The binder covers a patch of strands, loops and short helical stretches on a DUF3499 family protein from Actinomycetota, where aromatic rings and prolines lie beside several arginines.

Target sequence: MSRRCARPGCGQPADTTLSYDYAQRLVWLDDLHFDNSPANHDLCRRHADRTQPPKGWELRDRRSAAQAAVTLTFAS

Starting binder: DKNNNEFDEELRKQFVEKLLKLFKKNGRDPKDVERIVELIDKLPPKKAHMIVMHFYMMLGDDSEITSKSIDEIIKKAEEYVKKALQ

Structure prediction before any mutation:
Amino acid sequence: MSRRCARPGCGQPADTTLSYDYAQRLVWLDDLHFDNSPANHDLCRRHADRTQPPKGWELRDRRSAAQAAVTLTFAS
Amino acid sequence: DKNNNEFDEELRKQFVEKLLKLFKKNGRDPKDVERIVELIDKLPPKKAHMIVMHFYMMLGDDSEITSKSIDEIIKKAEEYVKKALQ
């Protein structure tokens, strides 16, 4: 219910869930409606959009807004 | 044993570099970075890896990090270590 951005000093309502796969060095971005596991971390849209993984890790963005933007590009 | 620390050492190195840059930009004493690192080094390597990754990602590369946010980071690090040692 009170899911908020984990970025220090922010506290805006969360938009995105961030999760990690340590074995494969992956960072996942998912919609907030994704599973609310204690191992996950939440970000507001702005900070989620600015996420950069450490060197040697890969970011994978599965948010619906990213997929919807691809669809709209071909809507004509 | 050291193979686990190799992963932690590379990420830990990147984390320390990020903290030093942010603390210097905000006029904070680099000794505060040592304090955070010392807290993390008390943890089992697997938990240290998770906590370092968390803080690395939550800090971002954003110049919006302030001295107040740095105090929050130190406080959260202390809380995580306290919980992890229980």

All structures and changes in binding come from computational predictions, not measurements. Each trial mutates the incumbent, the best binder so far, which stays until a variant beats it.

## Trial 1

L11→I and Q14→L alter two helix 1 residues resting on target P54; Q14 also touches target K55 and hydrogen-bonds to its backbone. The model suggests that the pair lowers affinity. I11 keeps its contact, but L14 leaves the interface, perhaps because leucine cannot supply that bond.

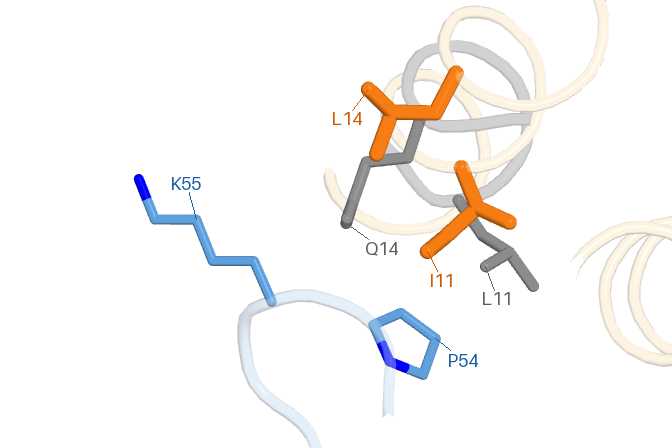
L11→I and Q14→L near target P54 and K55, with old side chains gray, new ones orange and target residues blue. Here and below, any dashes link polar atoms that lie close in one sampled model; some don't hold up in repeat predictions, and the text doesn't count them.

## Trial 2

H49→N changes a residue lying against target Y22, while I65→V and G60→P change residues touching and grazing target R7. N3→P lies outside the interface. For predicted binding, the set is neutral. N49 still meets Y22 and V65 loses R7, while new contacts elsewhere may offset the losses.

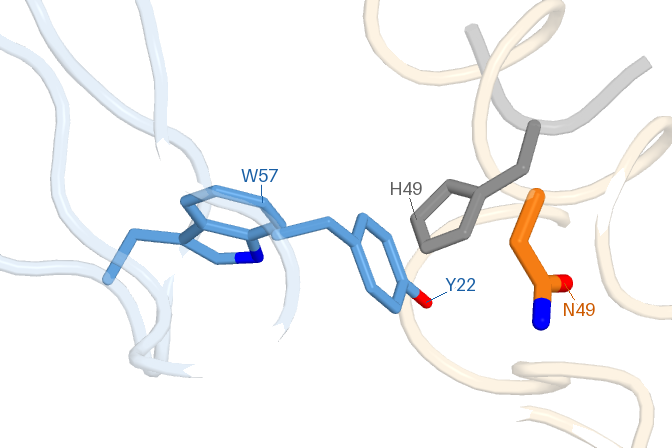
H49→N beside target Y22 and W57.

## Trial 3

L59→A and E64→I replace residues that form a backbone hydrogen bond to target R7 and a salt bridge to target R46, respectively. E72→F alters a contact with target P8, and D61→Y a noncontacting position. The variant is predicted to bind far more weakly than the incumbent. No reliable pose emerges, though removing three acids near an arginine-rich surface is a plausible cause.

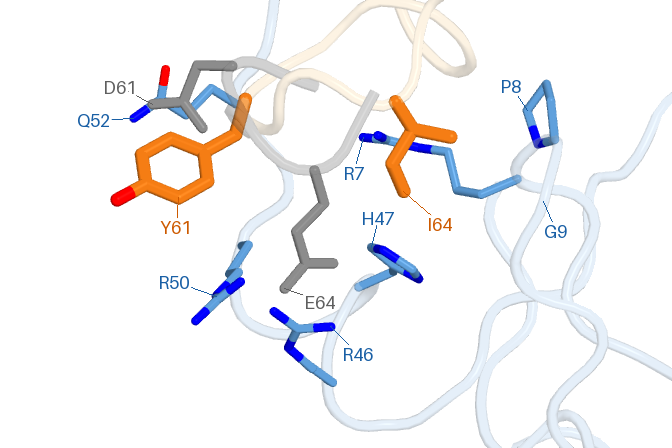
D61→Y and E64→I near target R7, R46, H47 and R50.

## Trial 4

H54→D replaces a ring that contacts and hydrogen-bonds to target H41. F7→L alters a contact with target R25, while L59→A and D62→E flank target R7. Modelled affinity falls. D54 retains a bond to H41, but L7 loses R25, binder M57 leaves target V27, and binder M58 loses its backbone bond to R7. Helix 3 may sit less snugly.

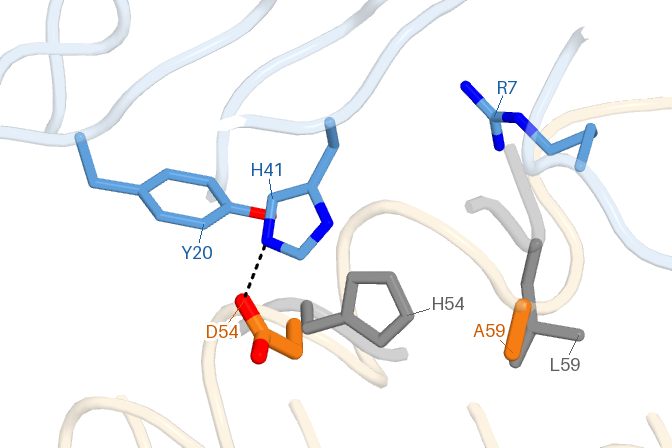
H54→D and L59→A with target R7, Y20 and H41.

## Trial 5

M58→S shortens a residue that touches target A6 and L43 and bonds through its backbone to target R7. D61→E and K76→L change noncontacting positions. The computed effect on binding is neutral. S58 keeps only A6, but binder M57 gains a backbone bond to target T51 and binder L59 reaches target P8, possibly compensating.

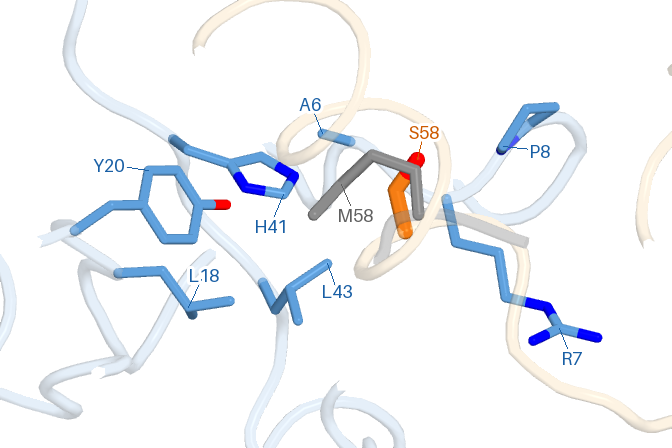
M58→S near target A6, R7 and L43.

## Trial 6

H54→D returns at the contact with target H41, now with M58→L at the residue spanning target A6, R7 and L43. The variant is expected to bind more strongly, and becomes the incumbent. D54 hydrogen-bonds to target Y20 and H41, while L58 nestles against target A6, P8 and H41 and keeps the backbone bond to R7. A small polar acceptor beside a branched hydrophobe seems to fit here, although neither is tested alone.

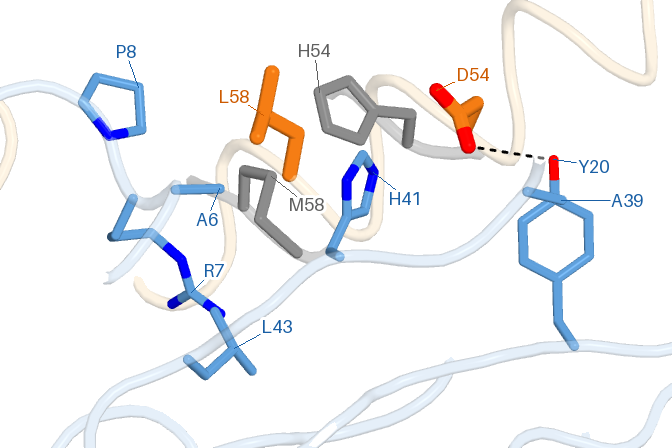
H54→D and M58→L among target A6, P8, Y20 and H41.

## Trial 7

M50→Y replaces a residue that touches target Y22 and makes a backbone bond to target Y20. L59→Y and E72→Q change residues skimming the target's R7–G9 loop. The model puts affinity below the incumbent's. Y59 reaches target P8, but Y50 only brushes Y20, and binder L11 and M53 lose Y22. The added rings may disturb the surrounding fit.

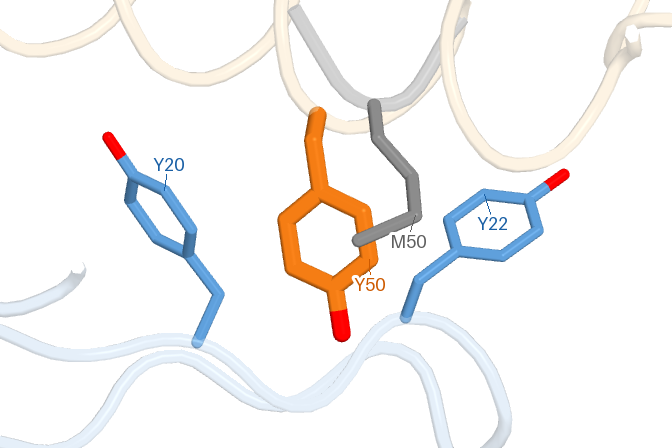
M50→Y beside target Y20 and Y22.

## Trial 8

Q14→M changes the residue bonded to target K55's backbone, and L59→D one that grazes target R7 and P8. For predicted binding, the pair is strongly detrimental. M14 still touches target P54 and K55 but lacks the bond, D59 makes no lasting contact, and three binder residues lose target Y22. Losing the amide or introducing the charge could be responsible.

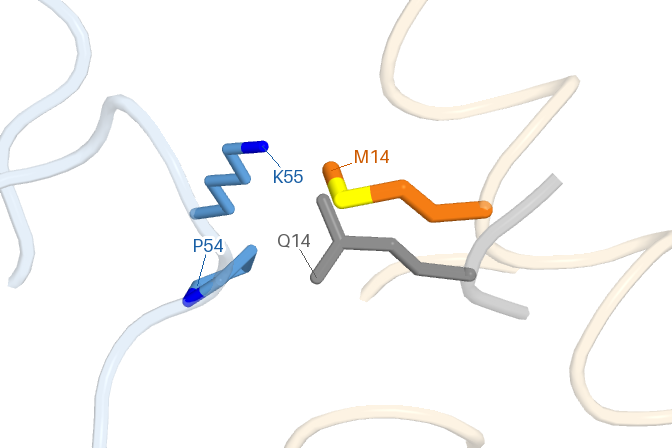
Q14→M beside target P54 and K55.

## Trial 9

F7→L and H49→N revisit contacts with target R25 and Y22, joined by R35→Y and F55→L outside the interface. In the model, this variant binds more strongly than the incumbent, and all four mutations carry forward. L7 lets go of the target and N49 retains Y22, while binder N4 gains Y22 and binder M50 settles against target Y20. These modest shifts do not clearly explain the gain.

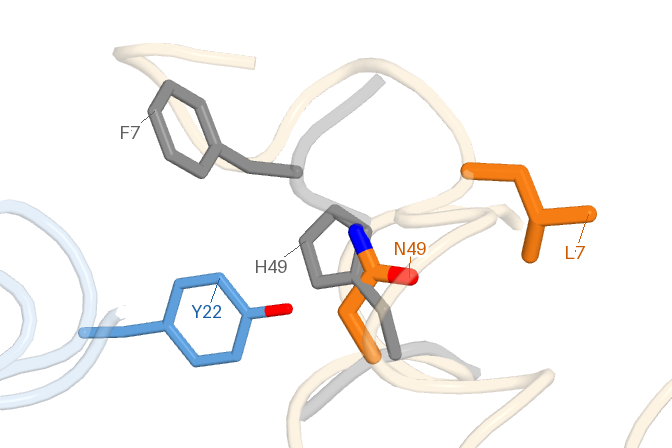
F7→L and H49→N with target Y22, the old binder overlaid on the new pose.

## Trial 10

M53→F changes a residue lodged among target Y20, Y22, P54 and W57. D54→S alters the partner of target Y20 and H41, and L58→F the contact with target A6–P8 and H41. Predicted affinity drops. F53 adds target V27, but binder M57 loses it, S54 forms no hydrogen bonds, and F58 loses H41 and the R7 bond. The rings may crowd helix 3 out of position.

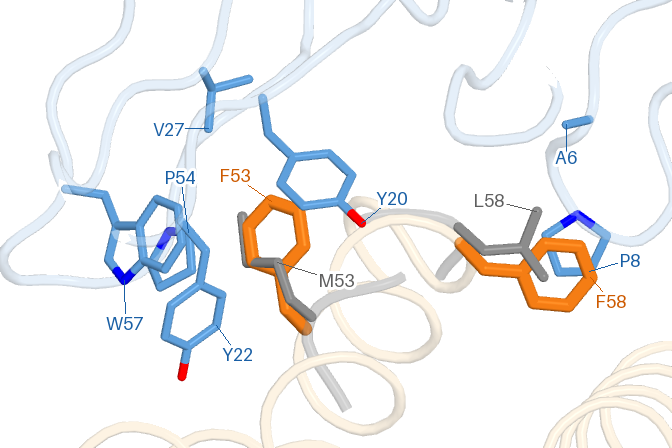
M53→F and L58→F among target A6, P8, Y20, V27 and W57.

## Trial 11

M57→F replaces the side chain covering target L18, V27, P53 and P54. With it come D54→S at target Y20 and H41, L58→H at target A6–P8, and L59→I near R7. The set is computed to be highly detrimental to binding. F57 remains well packed, but S54 and H58 both lose H41, and binder M50 loses its packing on both target tyrosines. Reshaping this much of helix 3 probably spoils its fit.

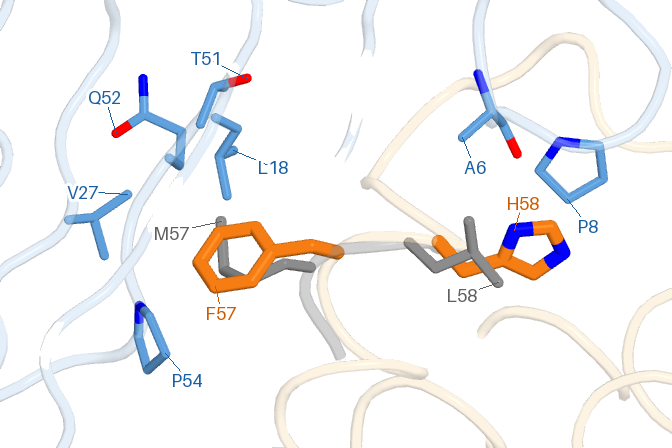
M57→F and L58→H near target A6, P8, L18 and V27.

## Trial 12

D8→I removes an acid that hydrogen-bonds to target Y22 and pairs with target R25. N4→S and Y56→M alter contacts with target Y22 and P54, and L59→D sits near target R7. The variant is expected to bind much less strongly than the incumbent. Its placement is too uncertain to read contacts from, but L59→D also appeared in the large setback of trial 8, making it one suspect.

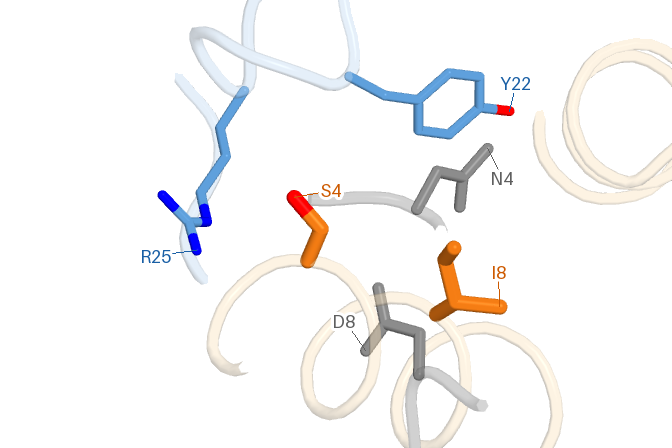
D8→I and N4→S near target Y22 and R25.

## Trial 13

M50→K changes a residue lying on target Y20 and Y22, I73→F a helix 4 contact with target P8, and L20→Y a binder position away from the interface. The model suggests higher affinity, so this becomes the incumbent. K50 keeps only its backbone bond to target Y20, F73 rests on P8, and binder D61 gains contact with target R50. Aromatic rings often stack well on proline, which may help, but the three mutations cannot be separated.

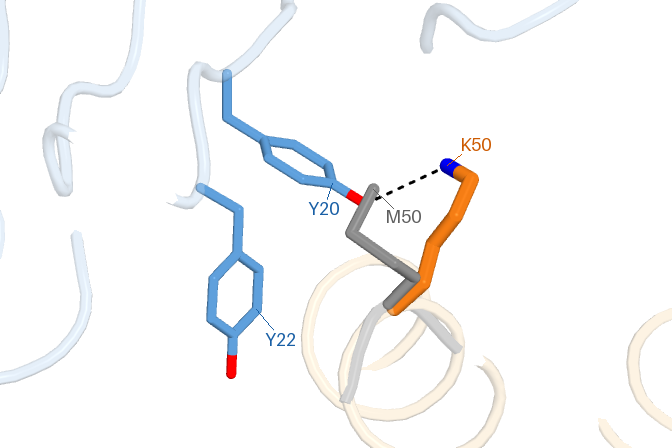
M50→K beside target Y20 and Y22.

## Trial 14

Y80→W enlarges a ring touching target H41, and K76→M changes a residue with no stable contact. For modelled binding, the pair is detrimental. W80 keeps H41 and M76 reaches target P8, but binder L58 loses P8, D54 loses its backbone bond to H41, and D61 slips off target R50. The new side chains may displace useful contacts.

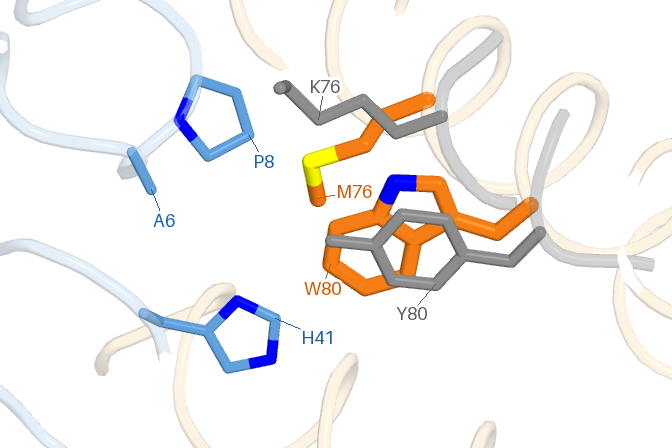
Y80→W and K76→M near target A6, P8 and H41.

## Trial 15

K50→R and M53→F alter residues at target Y20, with M53 also touching target Y22, P54 and W57. L58→V and L59→F lie along the target's A6–P8 loop. Binding is predicted to be weaker than the incumbent's. R50 of the binder loses the backbone bond to Y20, and V58 retains only target H41, probably lacking leucine's reach. As in trial 10, F53 gains target V27 while binder M57 loses it.

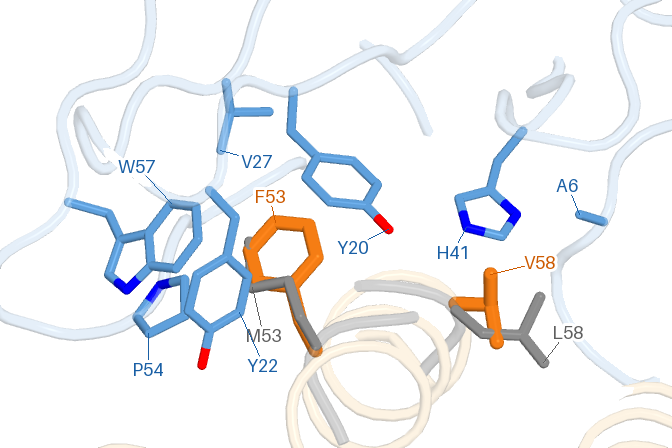
M53→F and L58→V among target A6, Y20, V27 and H41.

## Trial 16

D8→A and D61→E change acids paired with target R25 and R50, D54→Q alters the residue bonded to target Y20 and H41, and K76→Q lies off the interface. The model suggests that affinity declines. Both salt bridges disappear, along with position 8's bond to target Y22 and position 54's bond to Y20. Side-chain length may matter as well as charge, since E61 remains acidic yet loses contact.

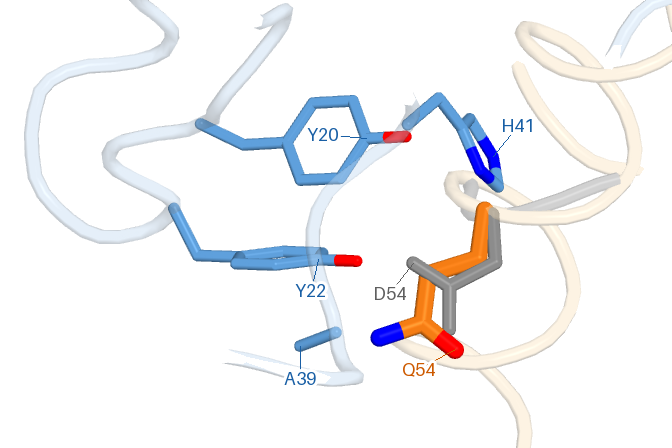
D54→Q near target Y20 and H41.

## What the predictions favor

The best design comes from trial 13 and is predicted to bind far better than the start, with a confidently modelled interface. It carries F7→L, L20→Y, R35→Y, H49→N, M50→K, H54→D, F55→L, M58→L and I73→F.

Final binder: DKNNNELDEELRKQFVEKLYKLFKKNGRDPKDVEYIVELIDKLPPKKANKIVMDLYMLLGDDSEITSKSIDEFIKKAEEYVKKALQ

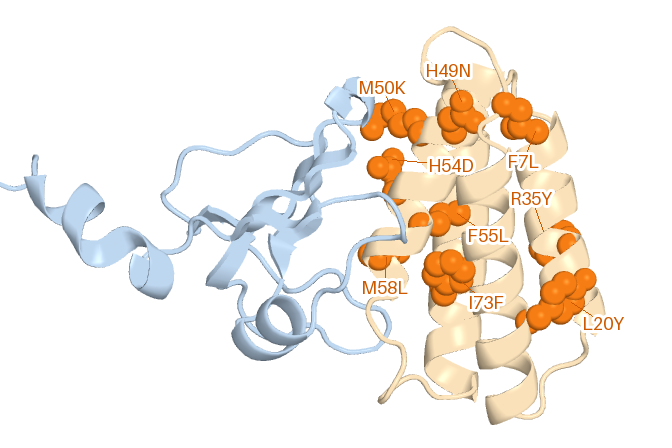
The final complex, with the target pale blue, the binder pale orange and mutated side chains as orange spheres.

Because every trial combines mutations, individual preferences remain inferences. The predictions favor an interface carried by helix 3: flexible methionines at 53 and 57 over the target's Y20, V27 and P54, aspartate at 54 bonding to target Y20 and H41, and leucine at 58 against target A6–P8.

Around this core, they favor binder Q14 bonding to target K55's backbone, and binder F73 and Y80 resting on target P8 and H41. Binder acids D8, D61 and E64 meet target R25, R50 and R46, respectively.

They disfavor stripping those acids, making position 14 nonpolar, or putting aromatic rings at 53, 57 or 58. Binder L59 also seems best left alone: despite its slight contact, every variant replacing it has lower predicted affinity, and both with aspartate there fare far worse.